Fitting a nanobody to a DUF2203 family protein

How does a binder cover a greasy patch that has charged side chains beside it? This site on a DUF2203 family protein from Ignavibacteria mixes isoleucines and aromatic rings, which favor burial, with glutamates and an asparagine, which need water or a polar partner. Every structure and binding effect described here is computed, not measured.

Target sequence: MNEIKNFTIEEANKTLPYVKNIVRDILVTGTISRDLSLDPAKSKQNSLQIEKLAERINSLIEELESIGCYYKDWSFNVGLVDFPAMIDGNKVLLCWRSDEDEVKYYHDYSSGYAGRKLILEELIHSKIL

Starting nanobody: QVQLVESGGGSVQAGGSLRLSCAASGSLSSFKYLAWFRQAPGKGREGVAVIYRGKTHLDAVKGRFTISQDNAKNTLYLQMNSLKPEDTAMYYCAARLVFGDPDSLGLEEGYDYWGQGTQVTVSS

Here is the predicted structure of the unmutated complex.
């Protein structure tokens, strides 16, 4: 889909169980790939396996994109996912980290994770969200 | 481990052309970032052209260089036209297998695999 999907908070949280499964697989696969790559005696021998693990991570990231979500943790340690949304007519990103039970934070496009804010209840009920 | 080997460097007069090649031991189609960087004496490495998700990025030399990929020959190319003395540098092939930060396309830290480089010298 070429258009960016805008999520409501409710849609993001309904989607989250599926996103959690994908992110778990990304993090497990990334750990295996990193362990193989850090052993220089074996990384040459494991070249094909490392390529297959990379292909799996890439496919999982593409799967998130196919449902409108964007993976944002490029070290593959924690798991961060952004969900495009609108608050007060402004484009924002709902932001979920894999140790959080629900989607309850957002940030603007420029500030990233460091600038994330708790979603206030009045914004949830606003027709602008 | 993935190995990248550049070739095609050399000396050329200003206005001339060169085509650099980068051979890979792994499949080039597996990489999500493929790039050429260059490093002039006393300077840091700068990205000159990148292929990411099938599209060309970075235009540091404003249309004079063209990056391309031939998966049948498993080779990345840099076609360098209208060469100027300021293009004199060591040229490096670089790659990354996994999707990464799109903001790192032109940055050295965005790439995991590097060749040893090939020298390009452009005389006036």
């Amino acid at each position: 889909m070429n258009e960016i999907k805008n999520f409501t908070i409710e849609e993001a949280n309904k989607t989250l169980p599926y996103v959690k499964n994908i992110v778990r697989d990304i993090l497990v696969t990334g750990t295996i790939s990193r362990d193989l790559s850090l052993d220089p005696a074996k990384s040459k021998q494991n070249s094909l396996q490392i390529e297959k693990l990379a292909e799996r991570i890439n496919s999982l990231i593409e799967e998130l994109e196919s449902i409108g979500c964007y993976y944002k943790d490029w070290s593959f340690n924690v798991g961060l996912v952004d969900f495009p949304a609108m608050i007060d007519g402004n484009k924002v990103l709902l932001c979920w980290r894999s140790d959080e039970d629900e989607v309850k934070y957002y940030h603007d496009y420029s500030s990233g994770y460091a600038g994330r804010k708790l979603i206030l209840e009045e914004l949830i009920h606003s027709k602008i969200l | 481990q993935v190995q990248l080997v550049e070739s095609g460097g050399g000396s050329v007069q200003a206005g001339g052309s060169l085509r650099l090649s980068c051979a890979a031991s792994g499949s080039l189609s597996s990489f999500k970032y493929l790039a050429w960087f260059r490093q002039a004496p006393g300077k840091g490495r700068e990205g000159v052209a990148v292929i990411y998700r099938g599209k060309t990025h970075l235009d540091a030399v404003k249309g004079r260089f063209t990056i391309s990929q031939d998966n049948a020959k498993n080779t990345l190319y840099l076609q360098m036209n209208s060469l100027k003395p300021e293009d004199t540098a060591m040229y490096y092939c670089a790659a990354r297998l996994v999707f990464g930060d799109p903001d790192s396309l032109g940055l050295e830290e965005g790439y995991d695999y590097w060749g040893q480089g090939t020298q390009v010298t452009v005389s006036s």

Residues are numbered sequentially along each chain, not by an antibody scheme. The target's helical surface presents Glu51, Ala54, Ile57, Asn58, Ile61, Glu62 and Glu65, while Trp74 and Phe76 lie in a loop. The starting nanobody meets them mostly with its CDR3 loop, helped by Lys32 in CDR1 and Arg53 in CDR2. Each trial mutates the working design, meaning the best so far, and is compared with it.

Would R96I/F99W/P102V tighten or loosen the predicted grip on the target? Loosen it greatly. In the starting CDR3, Phe99 lies against the target's Asn58, Ile61 and Glu62 and makes a backbone hydrogen bond to Asn58. Pro102 rests on target Trp74, and Arg96 grazes Trp74 and Phe76. The variant cannot be placed reliably on the target. Tryptophan may be too bulky, or losing proline may slacken the loop, but the trial does not separate the mutations.

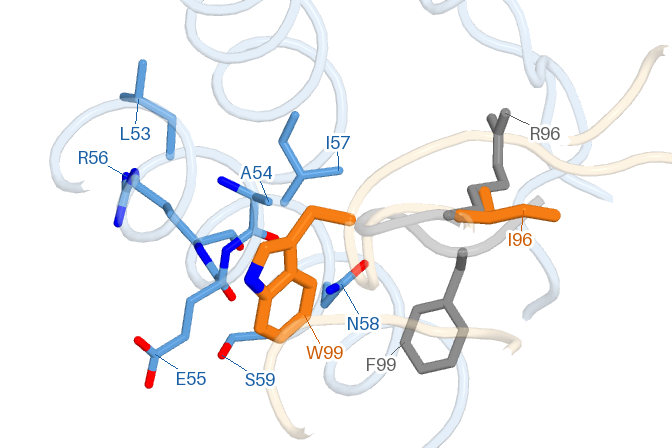
F99W and R96I are overlaid on the earlier pose, with old side chains gray, new ones orange and target residues, including Ala54, Ile57 and Asn58, blue. Here and below, any dashes link polar atoms that lie close in one sampled model; the text counts only contacts that most of the models share.

Should I expect Y33R to boost binding? Yes, a boost is predicted, and Arg33 enters the working design. Neither tyrosine nor arginine at this CDR1 position keeps steady contact with the target, but the binder's Phe99 now also reaches target Trp74. The mutation may act indirectly, by changing how CDR3 sits.

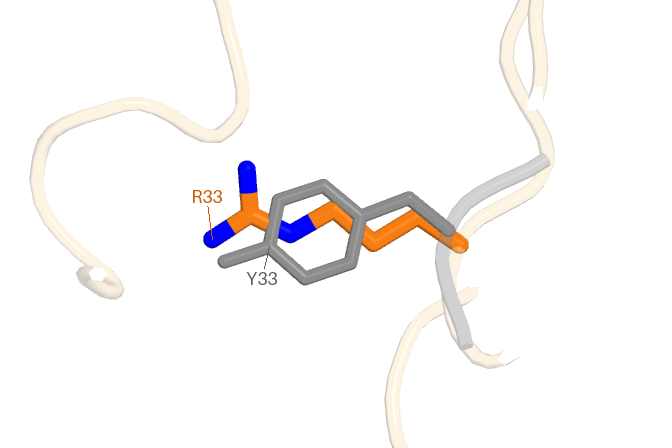
Y33R is shown with no target residue near enough to draw.

Does L97G hurt the binder's predicted binding? Yes, badly. Leu97 in CDR3 leans on the target's Glu51 and Ala54, and its backbone hydrogen-bonds to Asn58. With glycine, no dependable binding arrangement emerges. Removing the side chain probably costs that packing and also frees a backbone that needs to hold still.

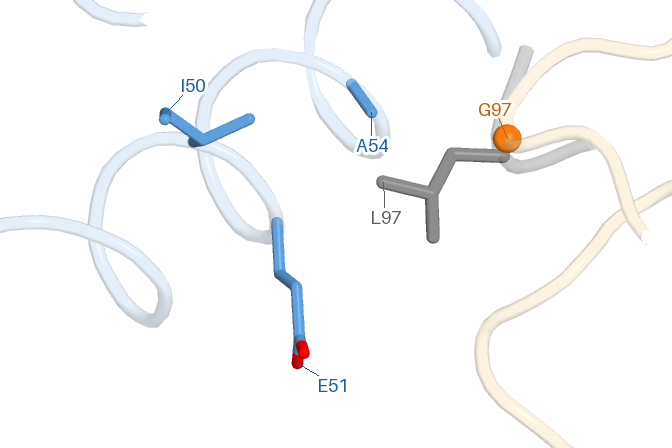
L97G is overlaid on the earlier pose beside target Ile50, Glu51 and Ala54.

Would D101E tighten or loosen the modelled grip? Loosen it sharply. Asp101 in CDR3 sits against target Trp74, whereas the glutamate variant has no convincing fit. The charge is the same and the side chain just one methylene longer, which suggests that length or carboxylate placement matters here.

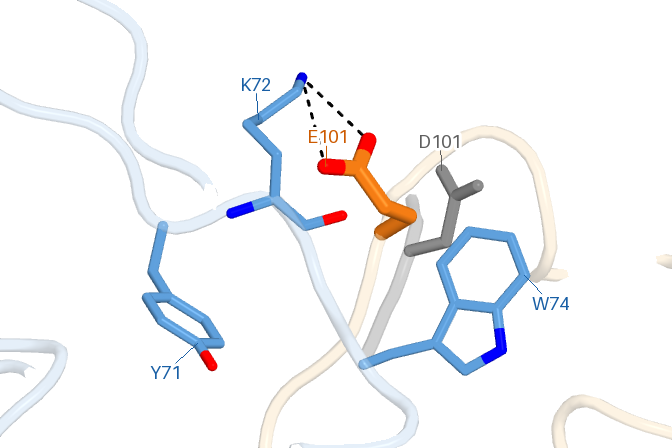
D101E appears with target Tyr71, Lys72 and Trp74.

Should I expect D101S to boost binding? No, expect a decline. Serine keeps the contact with target Trp74 and adds packing and a hydrogen bond with target Lys72. The binder's Arg96 gains a hydrogen bond to the Trp74 backbone and its Ser104 settles against that residue, while Phe99 loses touch with it. The new contacts may be worth less than the aromatic packing or the charge given up, and Asp101 stays.

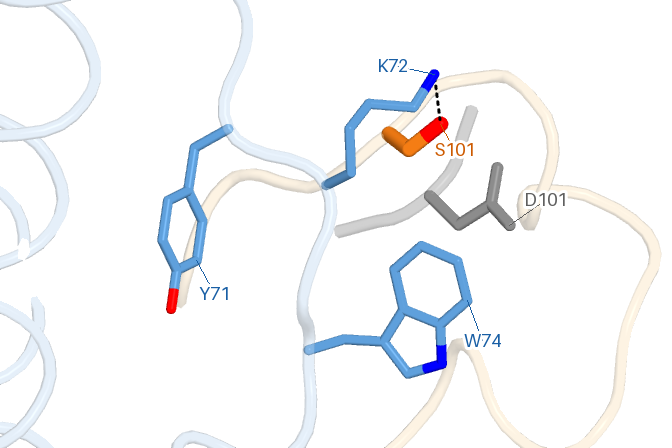
D101S is drawn near target Tyr71, Lys72 and Trp74.

Is V98E predicted to hurt binding? Yes, severely. Val98 in CDR3 nestles among the target's Ala54, Ile57 and Phe76, and the variant finds no reliable position. A carboxylate in this nonpolar hollow would presumably shed its water with nothing to pair with.

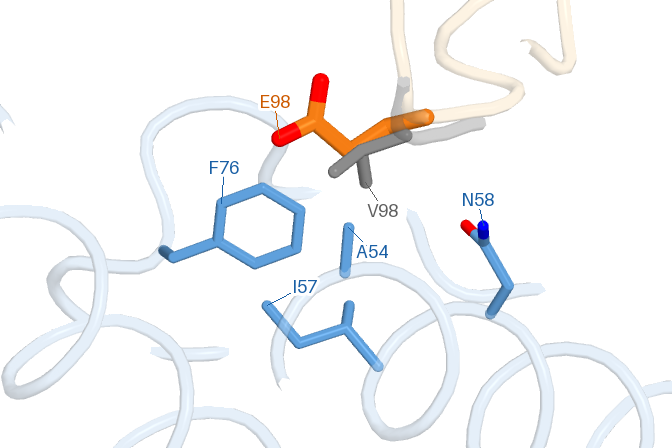
V98E is overlaid on the earlier pose among target Ala54, Ile57, Asn58 and Phe76.

Would R96Y/L97F/G100L tighten or loosen the computed grip? Loosen it by a wide margin. In the working CDR3, Arg96 and Gly100 only brush target Trp74, while Leu97 lies on target Glu51 and Ala54 and bonds through its backbone to Asn58. The variant's placement is uncertain. Its rings and added leucine may crowd or reshape the loop, though no single mutation can be blamed.

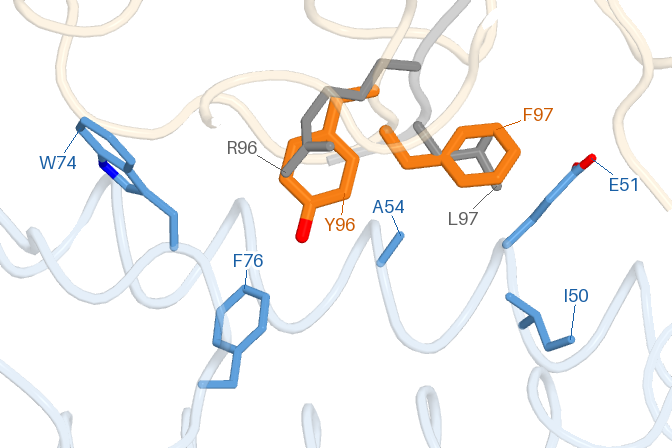
L97F and R96Y appear with target Ile50, Glu51, Ala54, Trp74 and Phe76.

Should I expect K55Y/G100K/D101N to boost binding? No, expect a steep decline. Lys55 in CDR2 has no lasting target contact, while Gly100 skims target Trp74 and Asp101 rests on it. No trustworthy complex is modelled afterward. Losing glycine's backbone freedom or aspartate's charge could be responsible, but the effects are entangled.

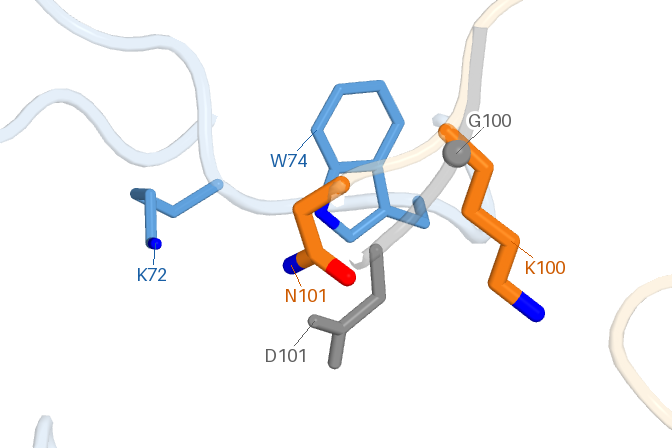
D101N and G100K are overlaid on the earlier pose near target Lys72 and Trp74.

Does D101T hurt predicted binding? Yes, it does. Like serine, threonine keeps aspartate's contact with target Trp74 and both touches and hydrogen-bonds to target Lys72, which also gains a salt bridge with the binder's Asp103. However, Leu97 parts from target Glu51, and Phe99 from Trp74. Again, polar gains seem not to repay the lost packing or charge, so the working design still carries only Y33R.

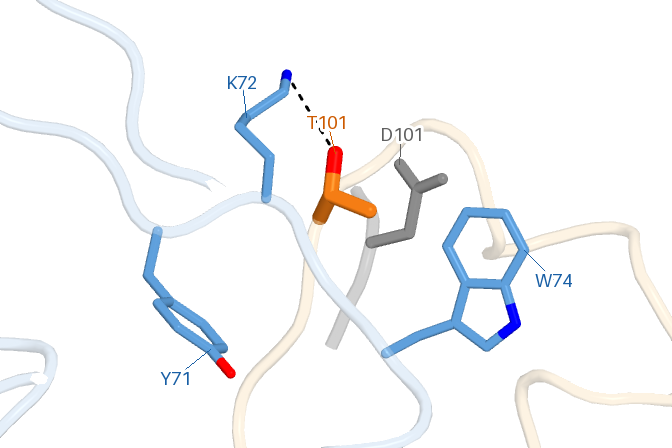
D101T is shown beside target Tyr71, Lys72 and Trp74.

Would K32S tighten or loosen the predicted grip? Tighten it, and the mutation is kept. Lys32 in CDR1 presses on target Asn58, which the smaller serine hardly reaches. The binder's Arg53 now forms a salt bridge with target Glu62 as well as Glu65, although Leu97 loses its contact with target Glu51. Removing a long, positive side chain may let Arg53 settle between the glutamates.

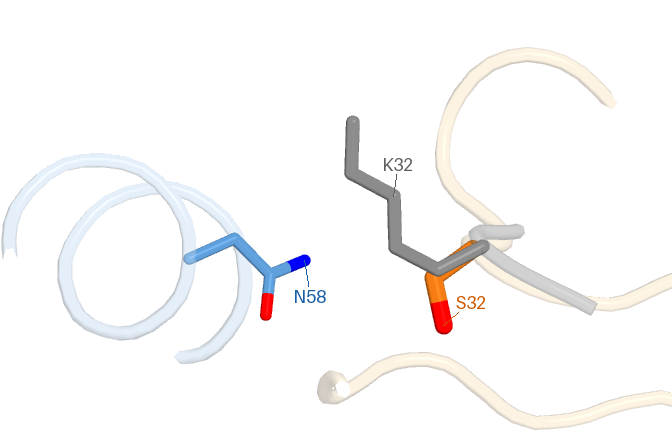
K32S is shown with target Asn58.

Should I expect L58G/L97H/G110A to boost binding? Yes, the prediction improves, and all three mutations join the working design. His97 preserves leucine's packing on target Ala54 and the backbone hydrogen bond to target Asn58, and it restores contact with Glu51. A polar ring plausibly suits this boundary between a methyl group and an acid. Binder positions 58 in CDR2 and 110 in CDR3 make no steady target contact before or after, but they could act indirectly, so the credit belongs to the set.

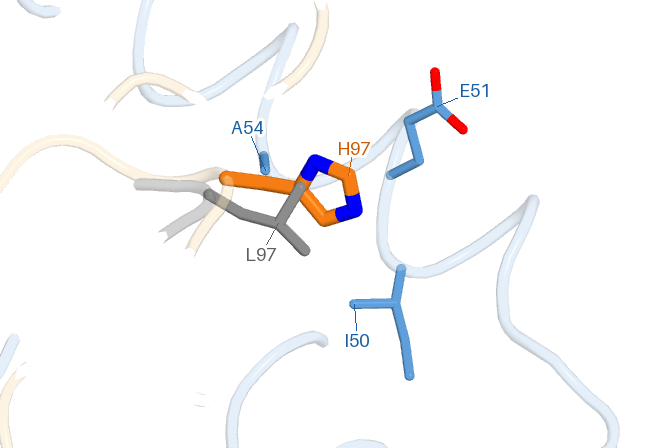
L97H appears alongside target Ile50, Glu51 and Ala54.

Is R53K expected to hurt binding? Yes, a great deal. Arg53 in CDR2 forms salt bridges with the target's Glu62 and Glu65, while lysine makes only glancing contact with either. Positive charge alone is apparently not enough. Arginine reaches farther, and its broad guanidinium group can donate hydrogen bonds to separate carboxylates more readily than lysine's compact amine.

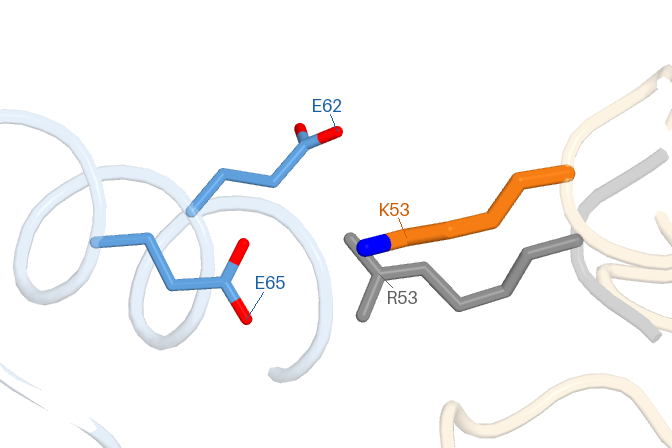
R53K is drawn with target Glu62 and Glu65.

Would S32K/H57Q/A110G tighten or loosen the modelled grip? Loosen it, so the working design stands. The restored Lys32 only grazes target Asn58, as serine does, and binder positions 57 in CDR2 and 110 in CDR3 still lack steady target contacts. The binder's Ser30 gains a hydrogen bond to target Glu51, but Val98 comes away from target Ile57. That lost nonpolar contact may explain the decline, though which mutation causes it is unclear.

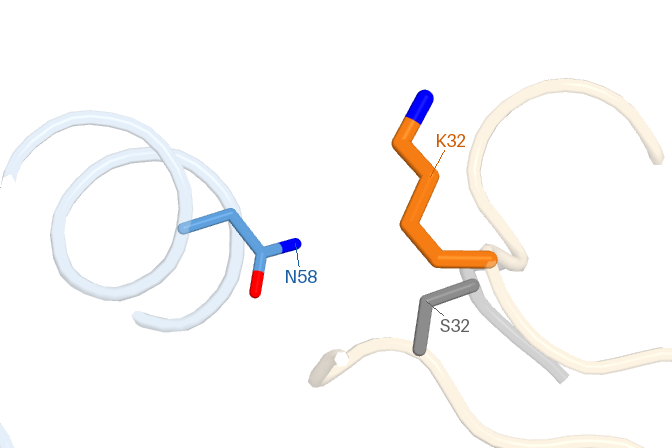
S32K appears next to target Asn58.

Should I expect V98K to boost binding? No, expect a large drop. Val98 sits against the target's Ile57 and Phe76, and with lysine there the binder has no well-defined placement. Since glutamate also fares badly, the likely trouble is putting a longer, charged side chain of either sign into a nonpolar hollow.

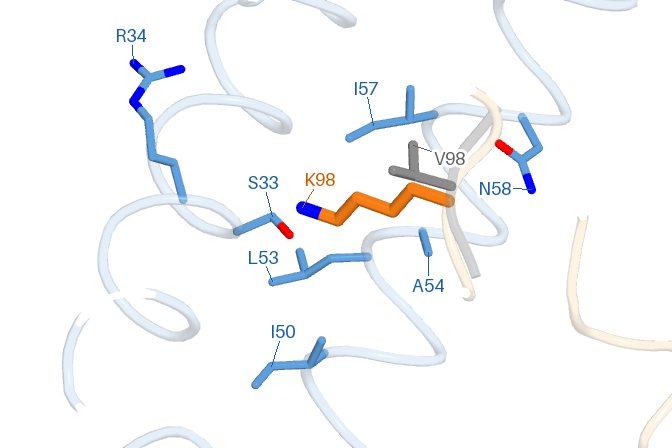
V98K is overlaid on the earlier pose among target residues including Leu53, Ala54, Ile57 and Asn58.

Does G100N hurt computed binding? Yes, heavily. Gly100 scarcely meets target Trp74, yet replacing it alone leaves no credible model of the complex. So faint a contact does not explain the result. The loop may need a bend, or a close approach, that is easiest without a side chain.

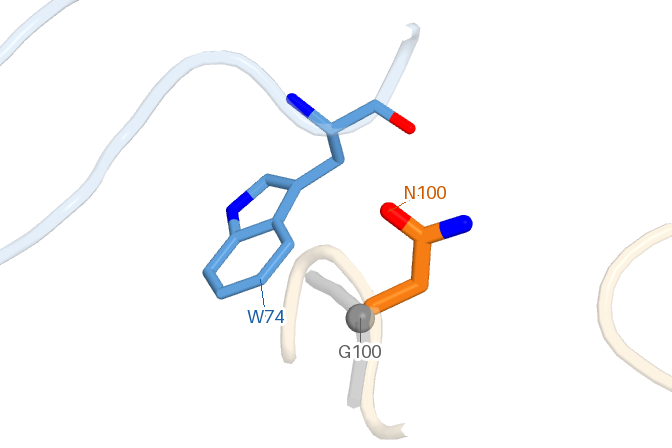
G100N is overlaid on the earlier pose near target Trp74.

Would D101S, made in the present working design, tighten or loosen the predicted grip? Loosen it, this time drastically. Asp101 rests on target Trp74, and the serine variant can no longer be placed with confidence. The cost of a mutation evidently depends on the surrounding sequence. Taken with glutamate and threonine, this suggests that the position needs both aspartate's short reach and its charge.

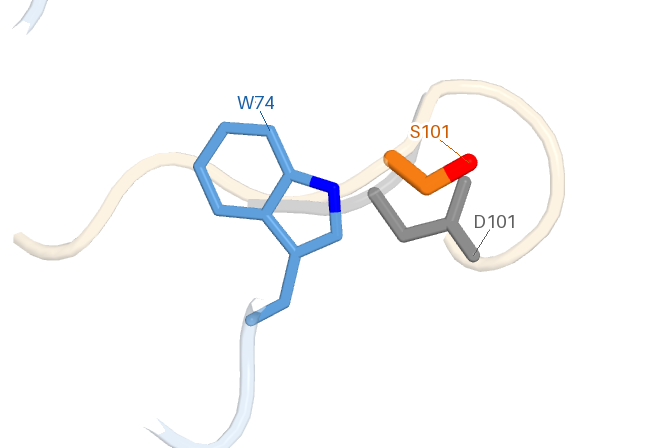
D101S is overlaid on the earlier pose beside target Trp74.

The best design overall carries K32S/Y33R/L58G/L97H/G110A. It is predicted to bind far better than the starting nanobody, and its interface is modelled with confidence.

Final sequence: QVQLVESGGGSVQAGGSLRLSCAASGSLSSFSRLAWFRQAPGKGREGVAVIYRGKTHGDAVKGRFTISQDNAKNTLYLQMNSLKPEDTAMYYCAARHVFGDPDSLGLEEAYDYWGQGTQVTVSS

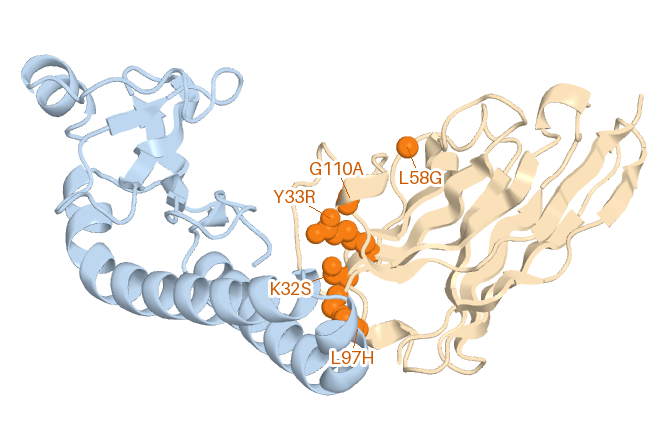
The whole final complex shows the target in pale blue and the binder in pale orange, with side chains that differ from the start as orange spheres.

What does this target want from a binder? The predictions favor a CDR3 that covers the nonpolar patch, with compact Val98 on the target's Ile57 and Phe76 and aromatic Phe99 across its Asn58, Ile61, Glu62 and Trp74. Binder position 97 needs a side chain, such as histidine, to lie on target Glu51 and Ala54, while the backbones at 97 and 99 hydrogen-bond to Asn58. Glycine is preferred at 100, and aspartate at 101 against target Trp74. Outside CDR3, the predictions favor Arg53 bridging target Glu62 and Glu65, a small serine at 32 and arginine at 33, with Ser30 resting on target Glu51.

They disfavor either charge at 98, glycine at 97, lysine at 53 and several bulky substitutions in CDR3 at once. They also count against trading packing at Val98 or Phe99 for extra hydrogen bonds at the edge of the site.